# Interface replacements in a nanobody against a Streptomyces helix-turn-helix domain-containing protein

Target, a helix-turn-helix domain-containing protein from Streptomyces: MTTATLPKCTTLAEIAATWPPTASVAEVAAVSGFSKSALYAAIARGECPFQTLQVGGKTRIITASLLRVMSGEPDPQPPAPAGLRVA

Starting nanobody (VHH), numbered sequentially along the chain: QVQLQESGGGLVEAGGSLRLSCLGSGLSSSFLTVGWFRQAPGKEREFVASIYLPLSSTNYADSVKGRFTISRDNAKNTVYLQMSSLKPEDTAVYYCAGYLLSGRRVWGQGTQVTVSS

Modelled complex:
Amino acid sequence: MTTATLPKCTTLAEIAATWPPTASVAEVAAVSGFSKSALYAAIARGECPFQTLQVGGKTRIITASLLRVMSGEPDPQPPAPAGLRVA
Amino acid sequence: QVQLQESGGGLVEAGGSLRLSCLGSGLSSSFLTVGWFRQAPGKEREFVASIYLPLSSTNYADSVKGRFTISRDNAKNTVYLQMSSLKPEDTAVYYCAGYLLSGRRVWGQGTQVTVSS
């Protein structure tokens, strides 16, 4: 018998704890709710919400940007006094 | 121009409940993540809760787990924060904030929640 808990918060925590600083588009597609083709199309248009970099013709997604967007939290840098004031 | 508008703040007794609303034009089509932050007098602004819209996955600060629930209504372009078992330390200005598909952040103007003891 198992009692299962949906691990959505745990999944973000697992990414934060275990993923390297960049991830493949395929790995991001598996966790982000976007297909691989949608991500590549968005990247080609300059409209991808995640930060990317190119390494030898391969597109990598910066893991911290994935976590920041998916969680809605600020990135891990200290949010010292200027970080969240907008208006 | 995309904007977020909070409502539902007010004065409530300790142990009570309150529901905040965050309305955004095109919220379900223009936003990836919508969440709530709060800032109490003399304290730093802190994360409260968020919902990542493509998956409807939620995230909560430890201080509110089990008491607050974030949800969305796509038809009304609204994200809700249901607050229960309120404590005086929950007194703060609550801000709705989100990430657009473009990666740009958007903030609301804030709504005051005051919990009397």
């Amino acid at each position: 018998m198992t009692t299962a808990t949906l691990p959505k918060c745990t999944t973000l925590a697992e990414i934060a704890a275990t993923w390297p600083p960049t991830a493949s588009v395929a790995e991001v597609a598996a966790v982000s709710g976007f297909s691989k083709s949608a991500l590549y199309a968005a990247i080609a248009r300059g409209e991808c919400p995640f930060q990317t970099l190119q390494v030898g013709g391969k597109t990598r997604i910066i893991t911290a940007s994935l976590l920041r967007v998916m969680s809605g939290e600020p990135d891990p840098q200290p949010p010292a006094p200027a970080g969240l004031r907008v208006a | 121009q995309v904007q977020l508008q909070e409502s539902g703040g007010g004065l409530v007794e300790a142990g009570g409940s309150l529901r905040l609303s965050c309305l955004g034009s095109g919220l379900s089509s223009s936003f990836l993540t919508v969440g709530w932050f709060r800032q109490a007098p003399g304290k730093e602004r802190e994360f409260v809760a968020s919902i990542y819209l493509p998956l409807s996955s939620t995230n909560y600060a430890d201080s509110v787990k089990g008491r607050f629930t974030i949800s969305r209504d796509n038809a009304k372009n609204t994200v809700y924060l249901q607050m229960s078992s309120l404590k005086p330390e929950d007194t703060a200005v609550y801000y709705c904030a989100g990430y657009l598909l473009s990666g740009r952040r958007v903030w609301g103007q804030g709504t005051q929640v005051t919990v009397s003891s």

All structures and outcomes here came from computational prediction rather than laboratory measurement.

## Round 1: T33N and G103D

For binding to the target, T33N with G103D was predicted to be beneficial. In CDR1, T33 had hydrogen-bonded to the backbone of target V69 and rested against G72. N33 lost the G72 contact but bonded to the backbones of both V69 and M70, plausibly because its amide could reach exposed carbonyls at the end of that helix. In CDR3, G103 had grazed target P49, and D103 merely grazed target Q51.

The pose also shifted: binder Y52 gained packing against target V69, and binder N59 a hydrogen bond to the backbone of target S71. Neither replacement could be credited alone, and both entered the running best.

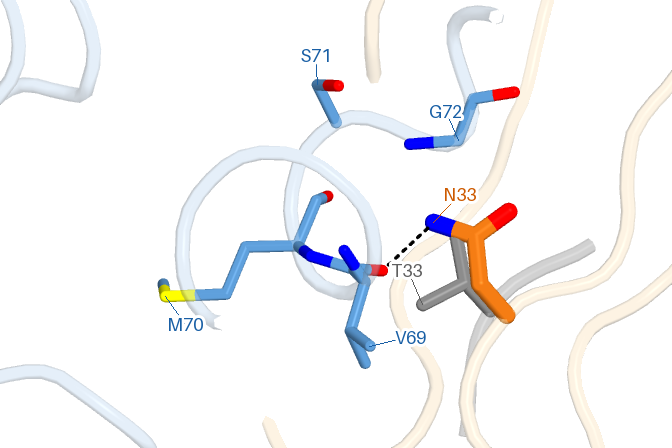
T33N beside target V69, M70, S71 and G72, with the old side chain in gray, the new one in orange and target residues in blue. Each close-up shows one of several predicted models, with close polar atoms joined by dashes; the discussion ignores those that don't recur across predictions.

## Round 2: N33H and Y52F

Carrying N33H and Y52F, the modelled complex appeared far less stable than the running best. N33 had supplied backbone hydrogen bonds, while Y52 in CDR2 had bonded to the backbone of target S32 and packed against S32, V69 and M70. The variant could not be placed reliably, leaving its contacts unknown. A bulkier imidazole and the loss of the tyrosine hydroxyl may each have disrupted the bonding. Neither replacement was kept.

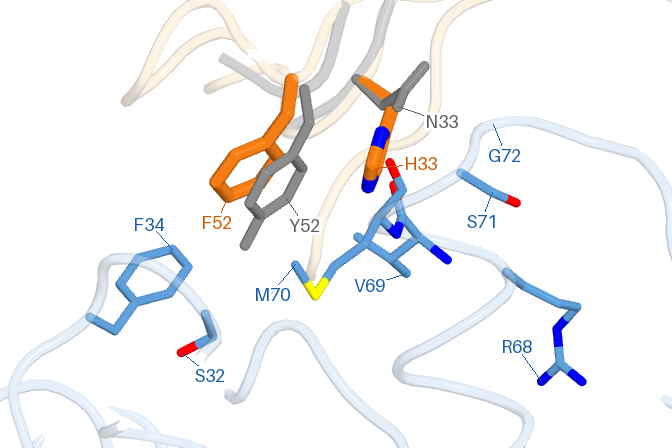
Y52F and N33H, laid onto the earlier design's pose, near target S32, V69 and M70.

## Round 3: L32F and Y52H

The L32F/Y52H variant was predicted to bind the target much less strongly than the running best. L32 in CDR1 had lain against the hydrophobic target residues F34, P49 and V69. No dependable binding geometry emerged for the variant. Phenylalanine may have crowded that patch, or the shorter, more polar histidine may have failed to reproduce the packing and hydrogen bond of Y52. The pair was discarded.

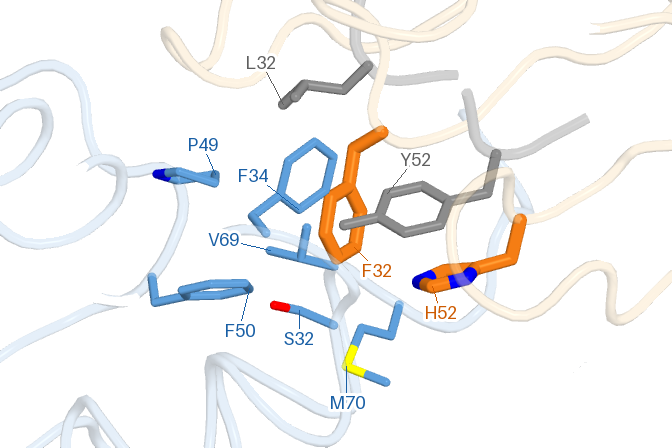
L32F and Y52H with target S32, F34, P49, V69 and M70.

## Round 4: Y52R and Y99R

With Y52R and Y99R present, the binder's predicted hold on the target loosened sharply. Y99 in CDR3 had packed against target R68 and V69, so both replacements exchanged an aromatic contact for a flexible, positively charged side chain. The resulting pose was uncertain. Burying charge against target V69 and M70, or bringing it near target R68, could have been costly. The running best was retained.

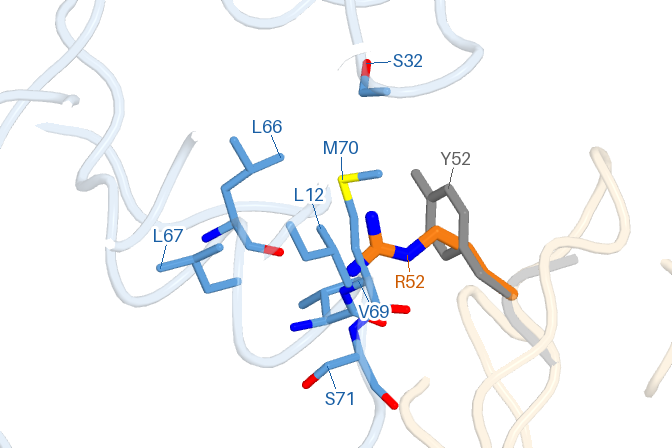
Y52R, laid onto the earlier design's pose, near target S32, V69 and M70.

## Round 5: S102D

In terms of predicted binding, the S102D variant was severely impaired. Neither serine nor aspartate at this CDR3 position made a consistent contact with the target, so the contacts did not explain the loss. The replacement was not adopted.

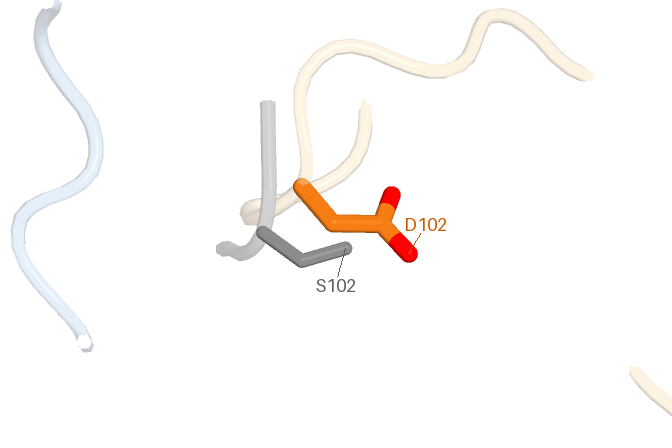
S102D, with no target residue close enough to be drawn.

## Round 6: D103V

With D103V in place, the target was predicted to be engaged far worse than by the running best. D103 had only brushed target Q51, yet the valine variant had no well-defined placement. So light a contact did not account for the effect, although a hydrophobic, β-branched residue may have altered the shape of CDR3. Aspartate was retained.

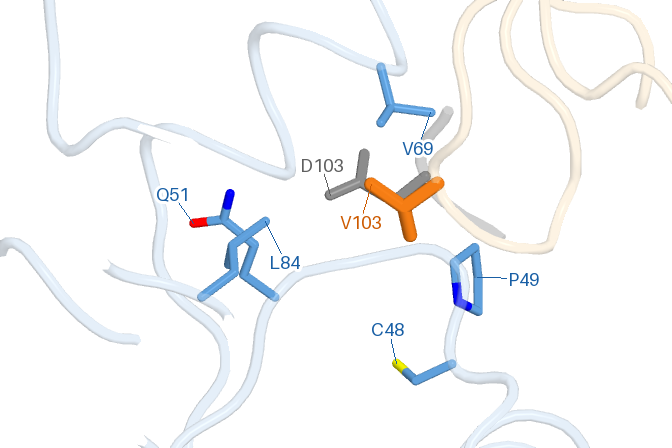
D103V, laid onto the earlier design's pose, near target C48, P49, Q51 and V69.

## Round 7: N33L, L101Q and R105Y

For binding to the target, the combination of N33L, L101Q and R105Y was predicted to be highly detrimental. In CDR3, L101 had lightly touched target E47, C48 and P49, and R105 had hydrogen-bonded to the backbone of target G72. The variant's position on the target was unresolved. Leucine lacked the amide with which N33 bonded to target V69 and M70, and tyrosine may have been a poor substitute for the arginine donor, but the effects could not be separated. All three were dropped.

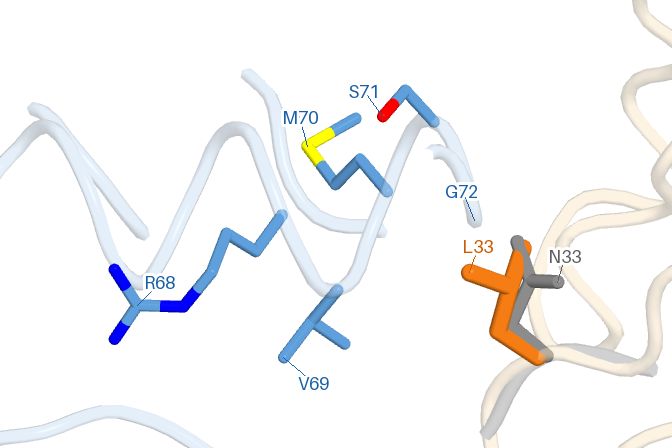
N33L, laid onto the earlier design's pose, beside target R68 through G72.

## Round 8: L32A, L100V and L101F

Carrying L32A, L100V and L101F, the modelled complex appeared more stable than the running best. A32 kept the contact with target P49 but gave up F34 and V69. V100 grazed target P49, whereas L100 had had no persistent partner. F101 packed against target E47, replacing the glancing contacts of leucine.

Neighboring residues gained backbone-to-backbone hydrogen bonds, binder S102 with target C48 and binder D103 with target P49, and D103 now packed against target Q51. Less bulk at binder positions 32 and 100, together with the new ring, may have let CDR3 settle along this target loop. The three replacements were carried forward together, their individual contributions unknown.

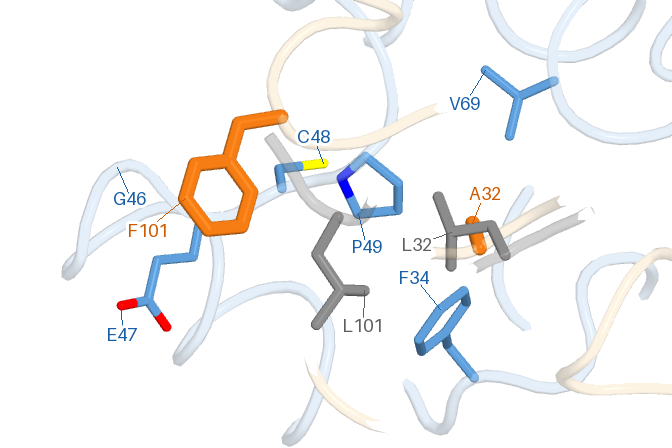
L32A and L101F with target F34, E47, C48, P49 and V69.

## Round 9: Y99V

The Y99V variant was predicted to bind the target more strongly than the running best. Y99 had packed against target R68, V69 and G72 and hydrogen-bonded to the backbone of E73. Valine kept only the V69 contact. However, binder D103 gained packing against target R68 and V69, and binder R105 re-formed its bond to the backbone of target G72.

The smaller side chain probably made room for the rest of CDR3 to approach the helix, so a residue with fewer contacts of its own could serve the interface better. Y99V joined the running best.

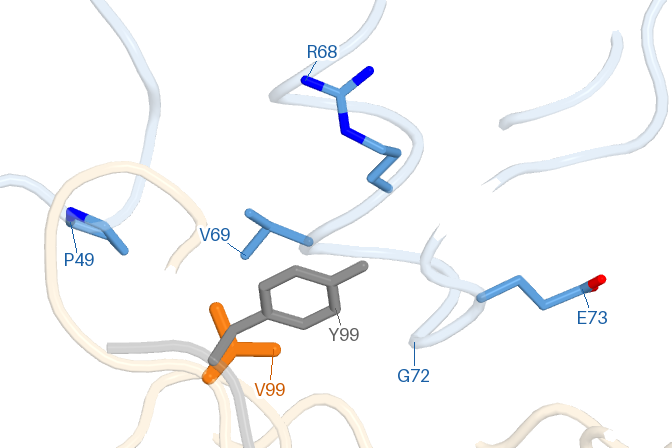
Y99V with target P49, R68, V69, G72 and E73.

## Round 10: Y52F, S102Q and D103Y

With Y52F, S102Q and D103Y present, the binder's predicted hold on the target became much looser. F52 preserved the tyrosine's packing and added target F34, but lost the hydrogen bond to the backbone of target S32. Q102 kept the main-chain bond with target C48.

In the running best, D103 formed a hydrogen bond to target S65 and a salt bridge with target R68. Y103 kept the main-chain bond with target P49 and packed against S65, R68 and V69, but offered only a neutral hydrogen bond to R68 and lost both the S65 bond and the Q51 contact. Aromatic packing apparently did not compensate for the polar interactions lost at the two sites. None of the replacements was retained.

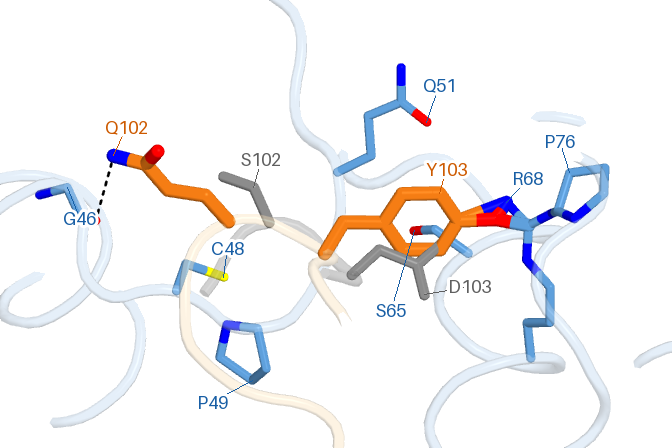
D103Y and S102Q, with the old binder laid onto the new pose, near target C48, P49, Q51, S65 and R68.

## Round 11: R105T

In terms of predicted binding, the R105T variant was impaired. R105 had bonded to the backbone of target G72 and packed against P74, whereas T105 made no lasting contact. Threonine was probably too short to reach this loop. Arginine stayed in the running best.

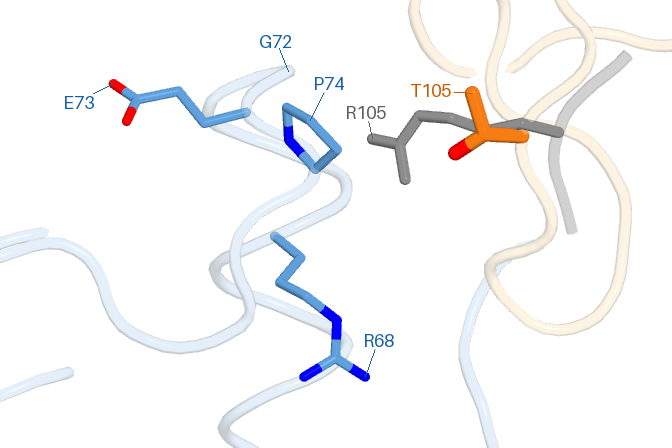
R105T with target R68, G72, E73 and P74.

## Round 12: P54R and S102G

With P54R and S102G in place, modelled engagement of the target was far poorer than for the running best. P54 in CDR2 had rested on target G33 and F34, and S102 had paired its backbone with target C48. No trustworthy pose was obtained. Removing proline and introducing glycine may have made both loops more flexible, and arginine may have fitted poorly against target F34. Both were set aside.

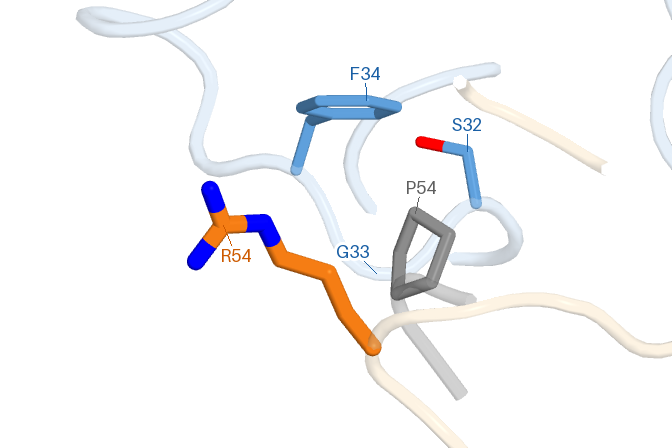
P54R, laid onto the earlier design's pose, beside target S32, G33 and F34.

## Round 13: Y52L and F101K

For binding to the target, Y52L with F101K was predicted to be strongly detrimental. The variant lacked a reliable pose. Leucine had neither the ring nor the hydroxyl available to Y52 at target S32, V69 and M70. Lysine might have complemented the charge of target E47, against which F101 had packed, but no benefit was evident in this combination. The running best was unchanged.

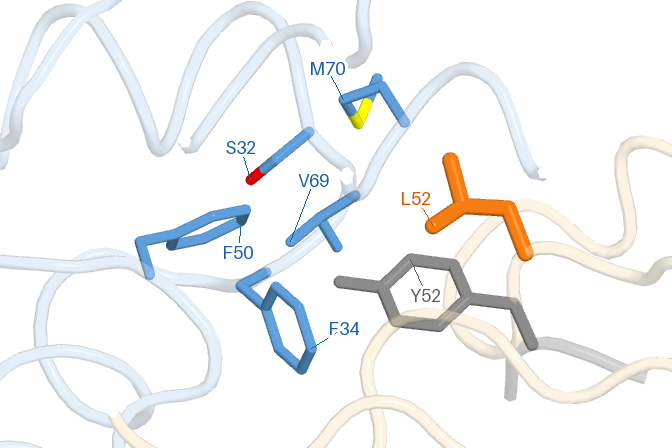
Y52L with target S32, F34, F50, V69 and M70.

## Round 14: V99R, F101Y and S102T

Carrying V99R, F101Y and S102T, the modelled complex appeared much less stable than the running best. Y101 still packed against target E47, and T102 kept the backbone bond with target C48. R99 added target R68 to the V69 contact, placing two positive charges close together, while binder D103 lost its packing against R68. Repulsion and crowding at binder position 99 were the likeliest causes, though no variant tested V99R alone. The set was rejected.

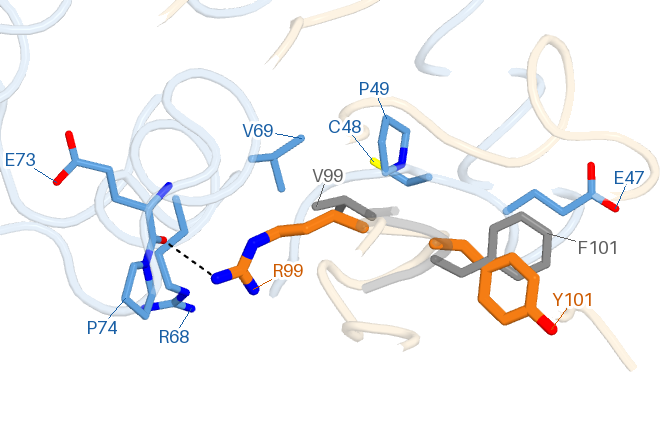
V99R and F101Y with target E47, P49, R68 and V69.

## Round 15: S102D

The S102D variant was predicted to bind the target about as strongly as the running best. Aspartate preserved the bond with target C48, as expected for an interaction between main chains. The same replacement had been very unfavorable in round 5, before that bond formed, suggesting that its effect depended on the surrounding loop. Serine was kept.

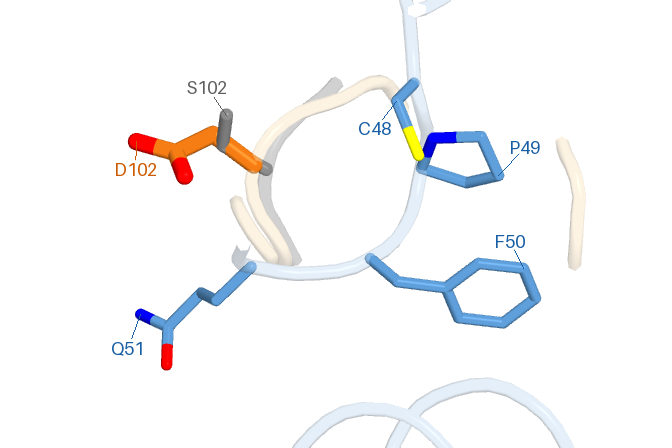
S102D beside target C48, P49, F50 and Q51.

## Round 16: N33Y, L55F and S102R

With N33Y, L55F and S102R present, the binder's predicted hold on the target loosened greatly. N33 had bonded to the backbones of target V69 and M70, L55 in CDR2 had packed against target S32 and G33, and S102 had paired with target C48. The variant could not be positioned with confidence. All three side chains were larger, and any might have obstructed close approach to the target backbone. None was carried forward.

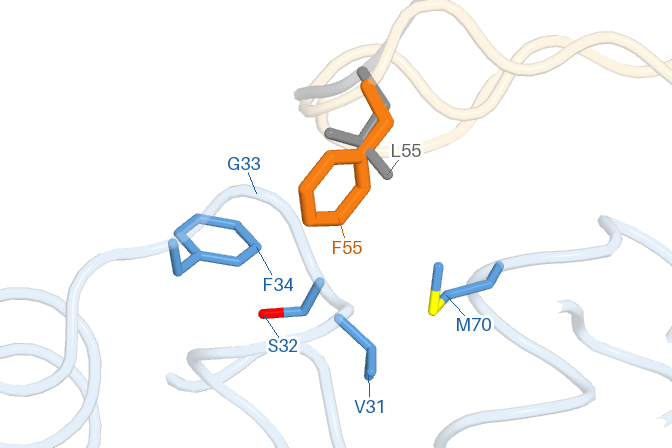
L55F, laid onto the earlier design's pose, near target V31, S32, G33, F34 and M70.

## The best design and the target's preferences

The best design overall came from round 9 and carried L32A, T33N, Y99V, L100V, L101F and G103D. Its interface was modelled with confidence, and its predicted binding was far better than that of the starting nanobody.

Final sequence: QVQLQESGGGLVEAGGSLRLSCLGSGLSSSFANVGWFRQAPGKEREFVASIYLPLSSTNYADSVKGRFTISRDNAKNTVYLQMSSLKPEDTAVYYCAGVVFSDRRVWGQGTQVTVSS

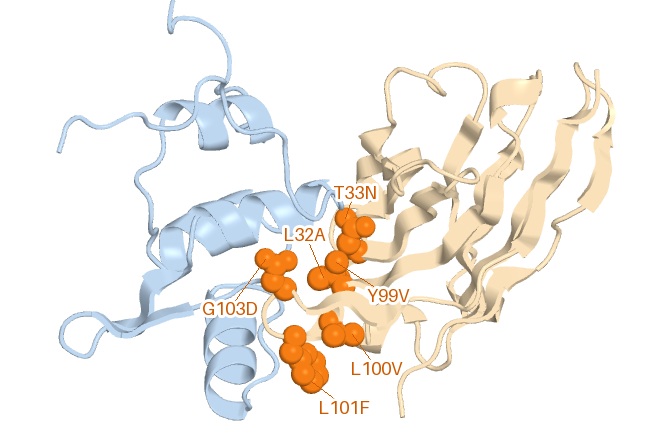
The whole final complex, with the target in pale blue, the binder in pale orange and side chains that differ from the start as orange spheres.

The predictions favored a binder that hydrogen-bonded to the target's exposed backbone around a hydrophobic patch. In the binder, a compact amide at position 33 reached target V69 and M70, S50 and N59 reached target S71, and a long donor, R105, reached target G72. Binder Y52 combined packing with a bond to target S32, and every variant replacing it fared far worse, although each also carried other changes. Binder P54 and L55 covered target S32 through F34, while framework F37 and F47 covered target G72 through P74.

In CDR3, the predictions favored a small hydrophobic residue at 99 against target V69, an aromatic at 101 against target E47, and main-chain pairing of 102 and 103 with target C48 and P49. Aspartate at 103 also complemented target S65 and R68, and alanine at CDR1 position 32 sufficed against target P49. The features to avoid, inferred largely from combined replacements, were bulk at binder positions 32, 33 and 99, positive charge directly beside target R68, a short side chain at binder position 105, and loss of the polar groups of binder N33, Y52 or D103.